Side-chain replacements in a nanobody against a deazaflavin-dependent oxidoreductase

The target was a bacterial deazaflavin-dependent oxidoreductase of the nitroreductase family.

Target sequence: MAAWDDEVIEEFRAGEGRVGGPFAGYDLLLLTTIGAKSGLPHTKPVMYRRDGDRLVIVASNAGAPRNPAWFHNLRAHPAVTVQVGVELFEADAEVIEPGPERDRLHAAMVAILPALAEYEHTAGRAVPVVALTRRPVGDAG

Starting nanobody, numbered sequentially rather than by an antibody scheme: QVQLVESGGGLVQAGGSLRLSCAASGFSITYENSAWYRQAPGKEREWVAAILAEVLEEKYADSVKGRFTISRDNAKNTVYLQMNSLKPEDTAVYYCYVNADGSYWGQGTQVTVSA

Predicted complex (target, then binder):
Amino acid sequence: MAAWDDEVIEEFRAGEGRVGGPFAGYDLLLLTTIGAKSGLPHTKPVMYRRDGDRLVIVASNAGAPRNPAWFHNLRAHPAVTVQVGVELFEADAEVIEPGPERDRLHAAMVAILPALAEYEHTAGRAVPVVALTRRPVGDAG
Amino acid sequence: QVQLVESGGGLVQAGGSLRLSCAASGFSITYENSAWYRQAPGKEREWVAAILAEVLEEKYADSVKGRFTISRDNAKNTVYLQMNSLKPEDTAVYYCYVNADGSYWGQGTQVTVSA
């Protein structure tokens, strides 16, 4: 699947985060995780929603029974790189535990991704909700 | 072995309709993005329509919006492109594309729209 994702990533970077073609009209970020087995960086475009200072993504994997590779990667290495528009920054990934916060974020994601409501049923698994918090830049040094 | 096999192309007069089919074997299309591309003589291959599996939405290039409909039948593992109100500008080889664990392309089917 490298060709299509690679084209989206290239267009994203050349276009200051704007992507045309089939992905036009979606808010995408580029998520770079460290491969849990390979140790190498992997970059994927992912839909997101802002929640205050955090970016929220879901590991729906289009309803497939297994979580996407990037989810496993960020569990092993929660320090990730994120690009939104022209901004490239380090972030900490947090898998949101079951509870009211997870429910609130899940509902917010369903509003922009209605298929998510169906995916947990068809996938036979809870779809993980992940918050990305930007690391501070320019600490006292 | 992964295969995508297109069918349904042909010669049609302007204003007519055709339905393209793309049967997939060797993998399931259920969780994957599916698309149709086309290439006219002397031009670059261009995107026409897609099903984005993550959002369960159909997307279309502006040039075909309102005239073409992409769909799929997961039980038959087949993607379709219904082409209505065809114009000579739609003349091209149409390619099925599925984005799975790699990029998979069909061999293409010719659509020719006569004035």
């Amino acid at each position: 699947m490298a060709a299509w994702d690679d084209e989206v990533i290239e267009e994203f970077r050349a276009g200051e985060g704007r992507v045309g073609g089939p992905f036009a009209g979606y808010d995408l970020l580029l998520l770079t995780t460290i491969g849990a087995k390979s140790g190498l960086p992997h970059t994927k475009p992912v839909m997101y929603r802002r929640d205050g200072d955090r970016l929220v993504i879901v590991a729906s994997n289009a309803g497939a029974p297994r979580n996407p590779a990037w989810f496993h990667n960020l569990r092993a290495h929660p320090a990730v790189t994120v690009q939104v528009g022209v901004e490239l920054f380090e972030a900490d990934a947090e898998v949101i535990e079951p509870g009211p916060e997870r429910d609130r974020l899940h509902a917010a994601m369903v509003a922009i991704l209605p298929a998510l409501a169906e995916y947990e049923h068809t996938a036979g698994r809870a779809v993980p909700v992940v918050a990305l918090t930007r690391r501070p830049v320019g600490d006292a040094g | 072995q992964v295969q995508l096999v297109e069918s349904g192309g042909g010669l049609v007069q302007a204003g007519g309709s055709l339905r393209l089919s793309c049967a997939a074997s060797g993998f399931s299309i259920t969780y994957e993005n599916s698309a149709w591309y086309r290439q006219a003589p002397g031009k670059e291959r261009e995107w026409v329509a897609a099903i984005l599996a993550e959002v369960l939405e159909e997307k279309y290039a502006d040039s075909v919006k309102g005239r073409f409909t992409i769909s799929r039948d997961n039980a038959k593992n087949t993607v379709y492109l219904q082409m209505n109100s065809l114009k000579p500008e739609d003349t091209a080889v149409y390619y099925c594309y599925v984005n799975a664990d790699g990029s998979y392309w069909g061999q293409g089917t010719q659509v020719t729209v006569s004035a």

Every structure and binding effect described here was a computational prediction, not a measurement.

1. The Asp101 to Glu variant, in the binder's CDR3, was predicted to associate about as readily as the parent sequence. Neither acidic side chain kept a steady contact with the target, so the added length apparently had nothing to engage. Asp101 stayed.

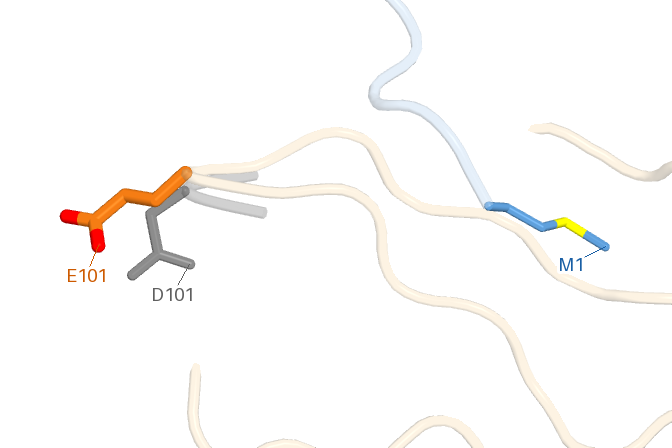
Asp101 to Glu near target Met1, with the old side chain gray, the new one orange and the target blue. These views use one predicted model apiece and draw its polar contacts as dashes; the text counts only contacts that most of the models share.

2. Our model estimated that Tyr31 to Glu (CDR1), Ala50 to Phe (CDR2) and Asp101 to Ile together greatly diminished binding. Tyr31 had rested on target Gly63, Ala64 and Pro65, and Ala50 on target Pro22. The variant could not be placed reliably, and no single replacement could be blamed. All were dropped.

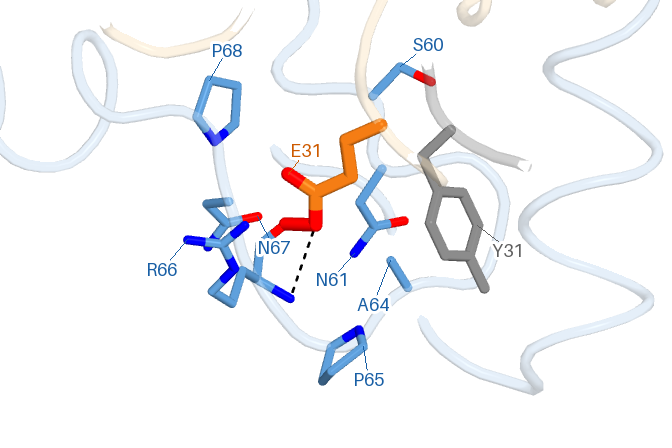
Tyr31 to Glu, with target residues including Ala64, Pro65 and Arg66.

3. With Tyr31 to Phe, Glu54 to Leu (CDR2) and Asp101 to Glu, predicted affinity increased. The binder shifted, and Phe31 lay against target Glu118, Tyr119 and Thr122. Glu54 had hydrogen-bonded to target Ser60, Ala62 and Tyr119; Leu54 instead packed against target Leu113, Ala115 and Tyr119, with a backbone-to-backbone hydrogen bond to Ala115. Glu101 met target Ala64 and formed a salt bridge with target Arg66. Nonpolar packing along the helix plausibly outweighed the lost hydrogen bonds, although the contributions could not be separated. This variant became the parent sequence.

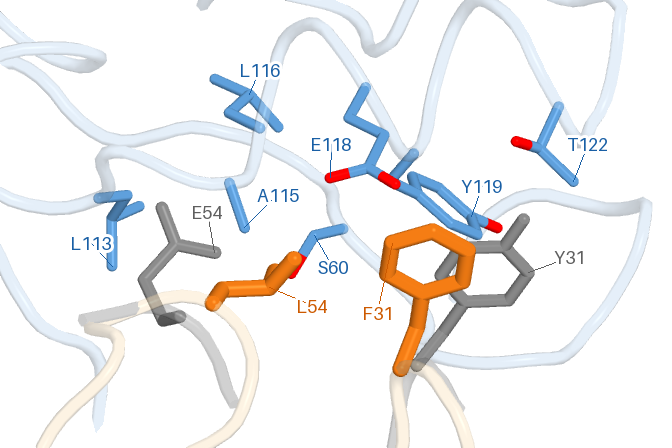
Glu54 to Leu and Tyr31 to Phe near target Leu113, Ala115, Glu118 and Tyr119, with the old binder overlaid on the new pose.

4. Leu54 to Tyr weakened modelled binding. The ring kept leucine's partners and also reached target Ser60, Ala62 and Leu116, but binder Tyr97 lost its hydrogen bond to the backbone of target Trp4. Accommodating the larger residue may have strained the fit elsewhere. Leu54 was retained.

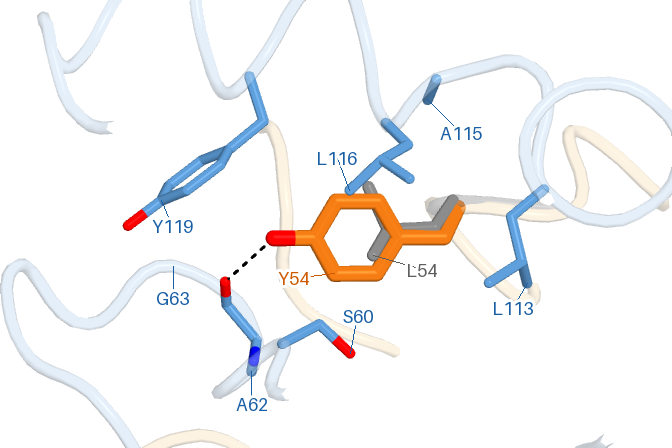
Leu54 to Tyr among target Ser60, Ala62, Leu113, Ala115, Leu116 and Tyr119.

5. Leu56 to Thr, in CDR2, left the binder's predicted binding potency about the same. Threonine still touched target Ala115 but no longer target Pro114, suggesting that leucine's extra reach mattered little. The parent sequence was kept.

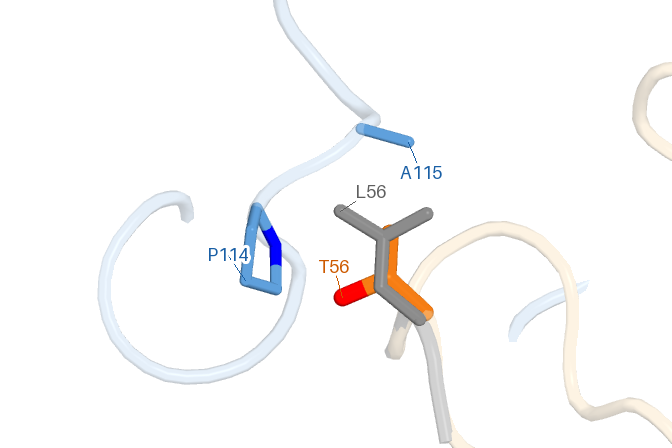
Leu56 to Thr beside target Pro114 and Ala115.

6. Val55 to Ile, in CDR2, was followed by severe impairment of computed binding. Valine had nestled against target Tyr26 and Met47, whereas the variant gave no trustworthy complex. The site possibly lacked room for another methylene group. Val55 stayed.

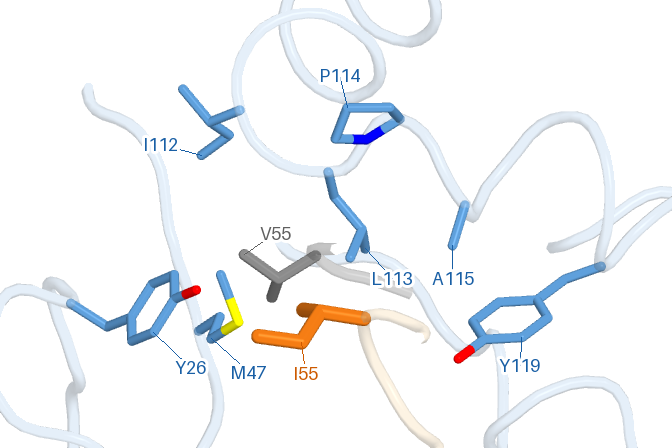
Val55 to Ile, with target residues including Tyr26, Met47 and Leu113.

7. The Ser34 to Tyr variant, in CDR1, was predicted to associate far less readily than the parent sequence. Both residues only grazed target Trp4, and binder Glu32 lost contact with target Ala62. These contacts did not explain so large an effect. The replacement was discarded.

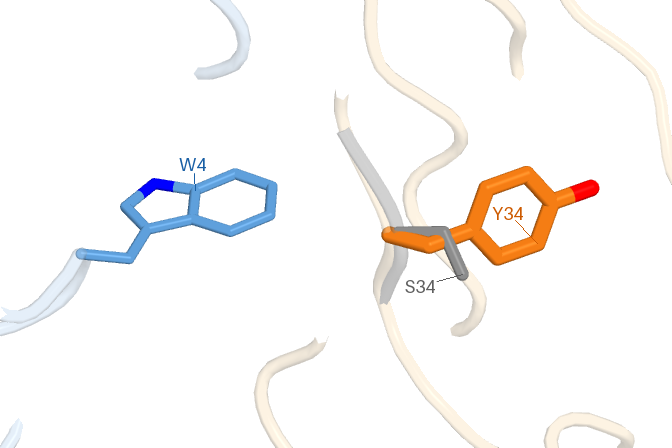
Ser34 to Tyr near target Trp4, with the old binder overlaid on the new pose.

8. Our model estimated that Ser103 to Leu, in CDR3, diminished binding. Either residue lay against target Ala3, and binder Trp105 even gained a hydrogen bond to the backbone of target Ala2, leaving the decline unexplained. Ser103 was retained.

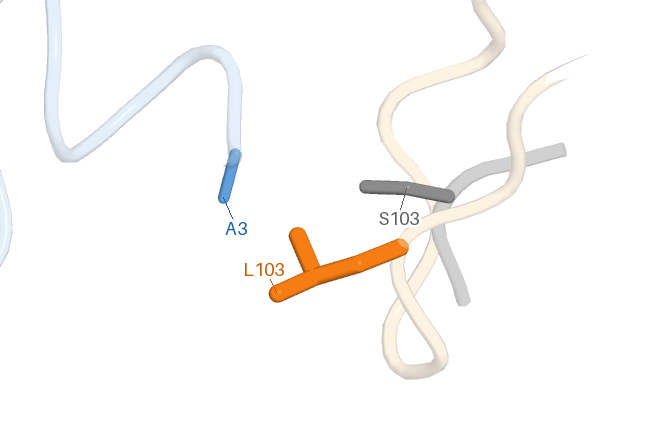
Ser103 to Leu beside target Ala3.

9. The Leu54 to Ile variant's predicted affinity decreased sharply. Isoleucine touched target Ala62 and made a backbone hydrogen bond to target Tyr119, but gave up leucine's packing and its bond to target Ala115. Binder Phe31 also moved from target Glu118 and Tyr119 to the Gly63 to Pro65 loop. Branching next to the backbone may have prevented seating against the helix. Leu54 stayed.

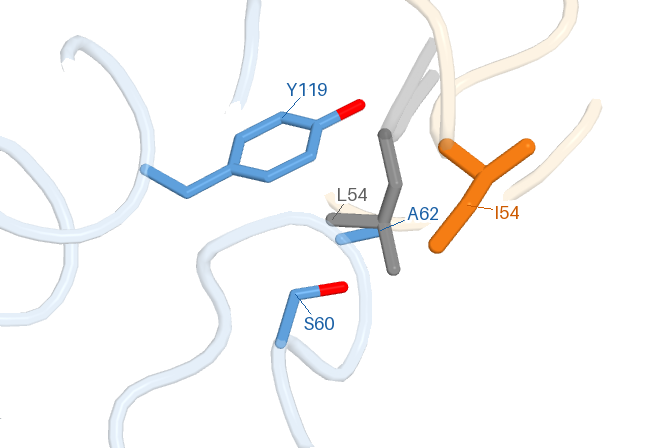
Leu54 to Ile near target Ser60, Ala62 and Tyr119, with the old binder overlaid on the new pose.

10. Phe31 to Ile, Leu56 to Val and Ala100 to Ser (CDR3) together greatly weakened modelled binding. Of phenylalanine's helix contacts, Ile31 kept only a faint touch on target Tyr119. Val56 held target Ala115 but not Pro114, and Ser100 lacked alanine's light contact with target Ala62. Loss of the aromatic ring was a plausible cause, but was not tested alone. None was kept.

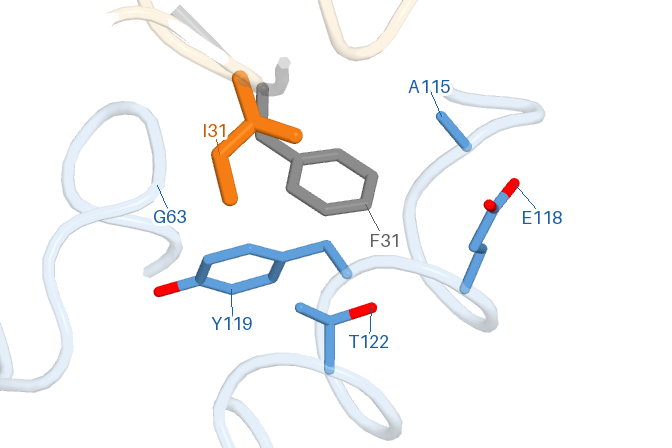
Phe31 to Ile, with target residues including Glu118, Tyr119 and Thr122.

11. Glu32 to Leu, in CDR1, rendered the binder more potent in predicted binding. Glutamate had touched target Ala62 and hydrogen-bonded to the backbone of target Gly63. Leucine lay over target Gly63 and Ala64, while binder Leu54 gained contact with that glycine and binder Glu101 left that alanine. A nonpolar side chain probably suited these small, uncharged residues better than a carboxylate, which is costly to remove from water. Leu32 entered the parent sequence.

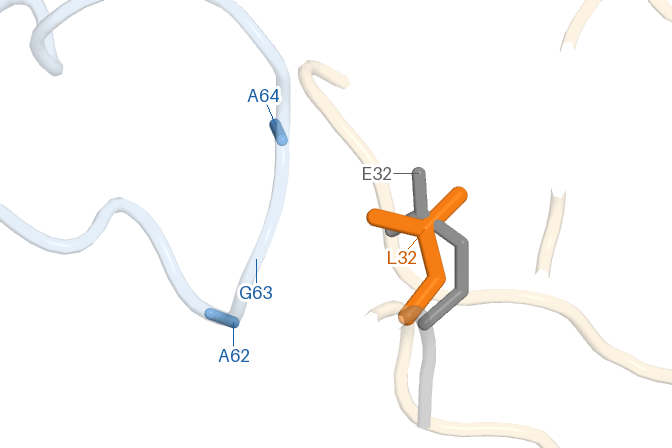
Glu32 to Leu beside target Ala62, Gly63 and Ala64.

12. Leu52 to Met, in CDR2, was followed by enhancement of computed binding. Both side chains sat among target Trp4, Pro22, Phe23 and Tyr26, and binder Lys59 gained a hydrogen bond to the backbone of target Pro22. Flexible methionine, with its polarizable sulfur, may have fitted this aromatic cluster more closely. Met52 was carried forward.

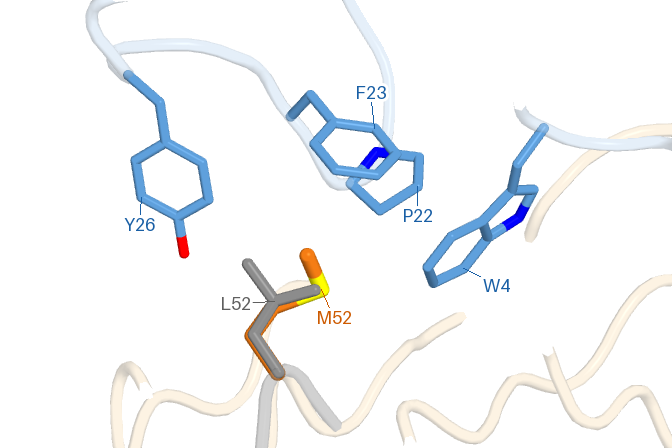
Leu52 to Met among target Trp4, Pro22, Phe23 and Tyr26.

13. The Leu54 to Glu variant was predicted to associate less readily than the parent sequence. Glutamate hydrogen-bonded to target Ser60 and Tyr119 and kept the backbone bond to target Ala115, but lost packing against target Gly63, Leu113 and Ala115. This isolated reversion suggested that nonpolar contact was worth more here than added hydrogen bonds. Leu54 was retained.

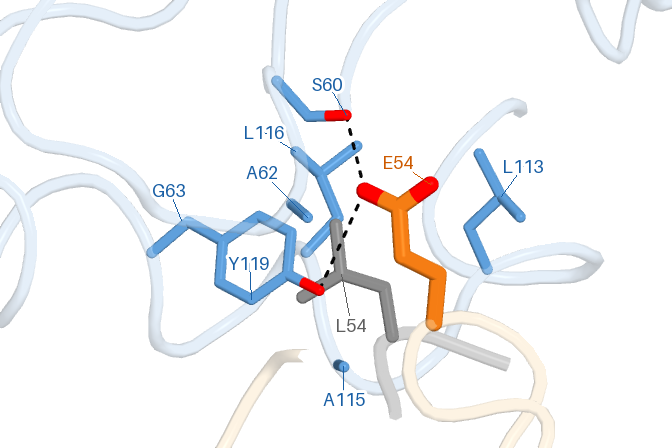
Leu54 to Glu, with target residues including Ser60, Leu113, Ala115 and Tyr119.

14. Our model estimated that Lys59 to Ile, in CDR2, greatly diminished binding. Lysine had rested on target Pro22 and hydrogen-bonded to the backbones of target Pro22 and Ala24. An isoleucine side chain cannot donate such bonds, which may explain why no dependable binding arrangement emerged. Lys59 stayed.

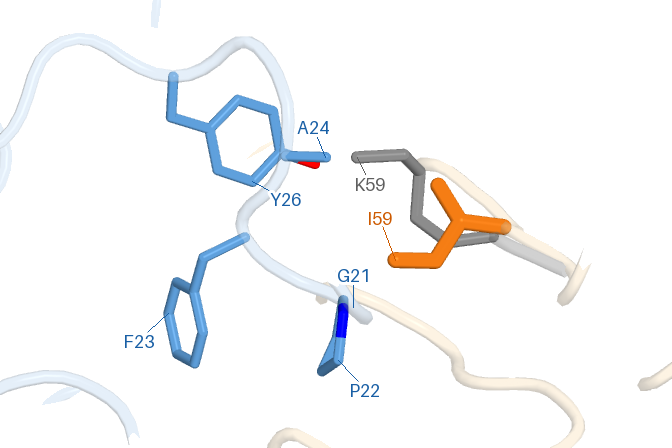
Lys59 to Ile near target Pro22, Ala24 and Tyr26, with the variant overlaid on the earlier design's pose.

15. With Asn99 to Gln, in CDR3, predicted affinity was roughly maintained. Both amides lay against target Trp4, which seemed to tolerate either length. The parent sequence was unchanged.

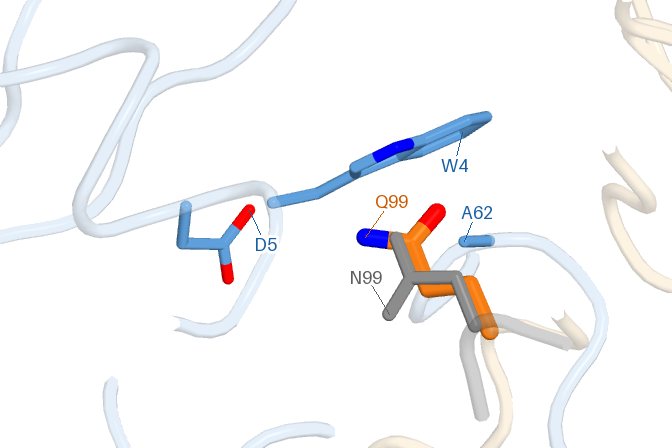
Asn99 to Gln near target Trp4, Asp5 and Ala62.

16. Lys59 to Tyr greatly weakened modelled binding. As with isoleucine, the binder's placement was uncertain. The rigid ring presumably could not reproduce the hydrogen bonds that flexible lysine made to the target backbone at Pro22 and Ala24. The replacement was dropped.

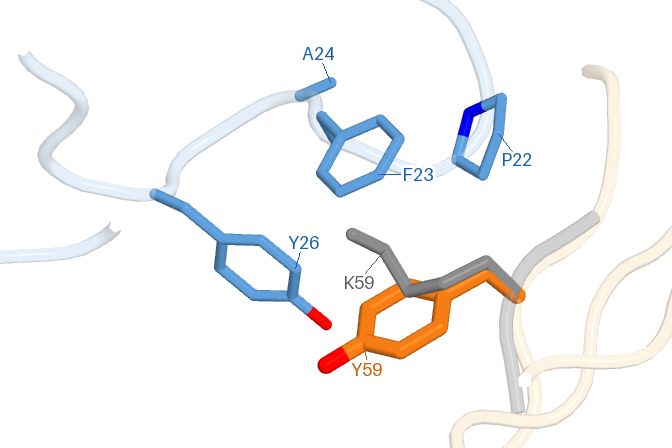
Lys59 to Tyr near target Pro22, Phe23, Ala24 and Tyr26, with the variant overlaid on the earlier design's pose.

The best design came from trial 12 and carried Tyr31 to Phe, Glu32 to Leu, Leu52 to Met, Glu54 to Leu and Asp101 to Glu. It was predicted to bind far better than the starting nanobody, with a confidently modelled interface.

Final sequence: QVQLVESGGGLVQAGGSLRLSCAASGFSITFLNSAWYRQAPGKEREWVAAIMALVLEEKYADSVKGRFTISRDNAKNTVYLQMNSLKPEDTAVYYCYVNAEGSYWGQGTQVTVSA

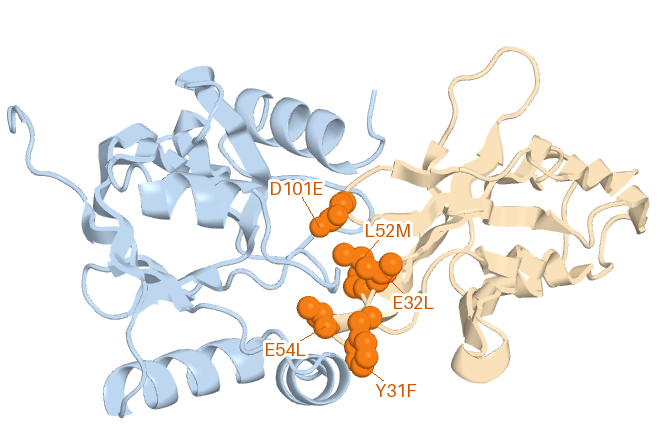
The whole final complex, with the target pale blue, the binder pale orange and side chains that differ from the start as orange spheres.

Overall, the predictions favored nonpolar packing against the target helix around Ala115 and Tyr119 and the neighboring Ala62 to Ala64 loop. The binder supplied this with an aromatic ring at 31, never varied alone, and leucines at 32 and 54. At the target's aromatic cluster, they favored flexible methionine at binder position 52, compact valine at 55, and lysine at 59 to bond with the target backbone.

Binder Asn33, Tyr37, Tyr97 and Asn99 also engaged target Trp4, binder Trp47 covered target Gly21 and Pro22, and binder Glu57 hydrogen-bonded to target Tyr26. Binder Glu101 paired with target Arg66, though that replacement had brought no gain alone in the starting design.

The predictions argued against isoleucine, tyrosine or glutamate at binder position 54, isoleucine at 55, tyrosine at 34, leucine at 103, and isoleucine or tyrosine at 59. They appeared to reward a closely fitting shape more than added bulk, hydrophobicity or hydrogen bonds as such.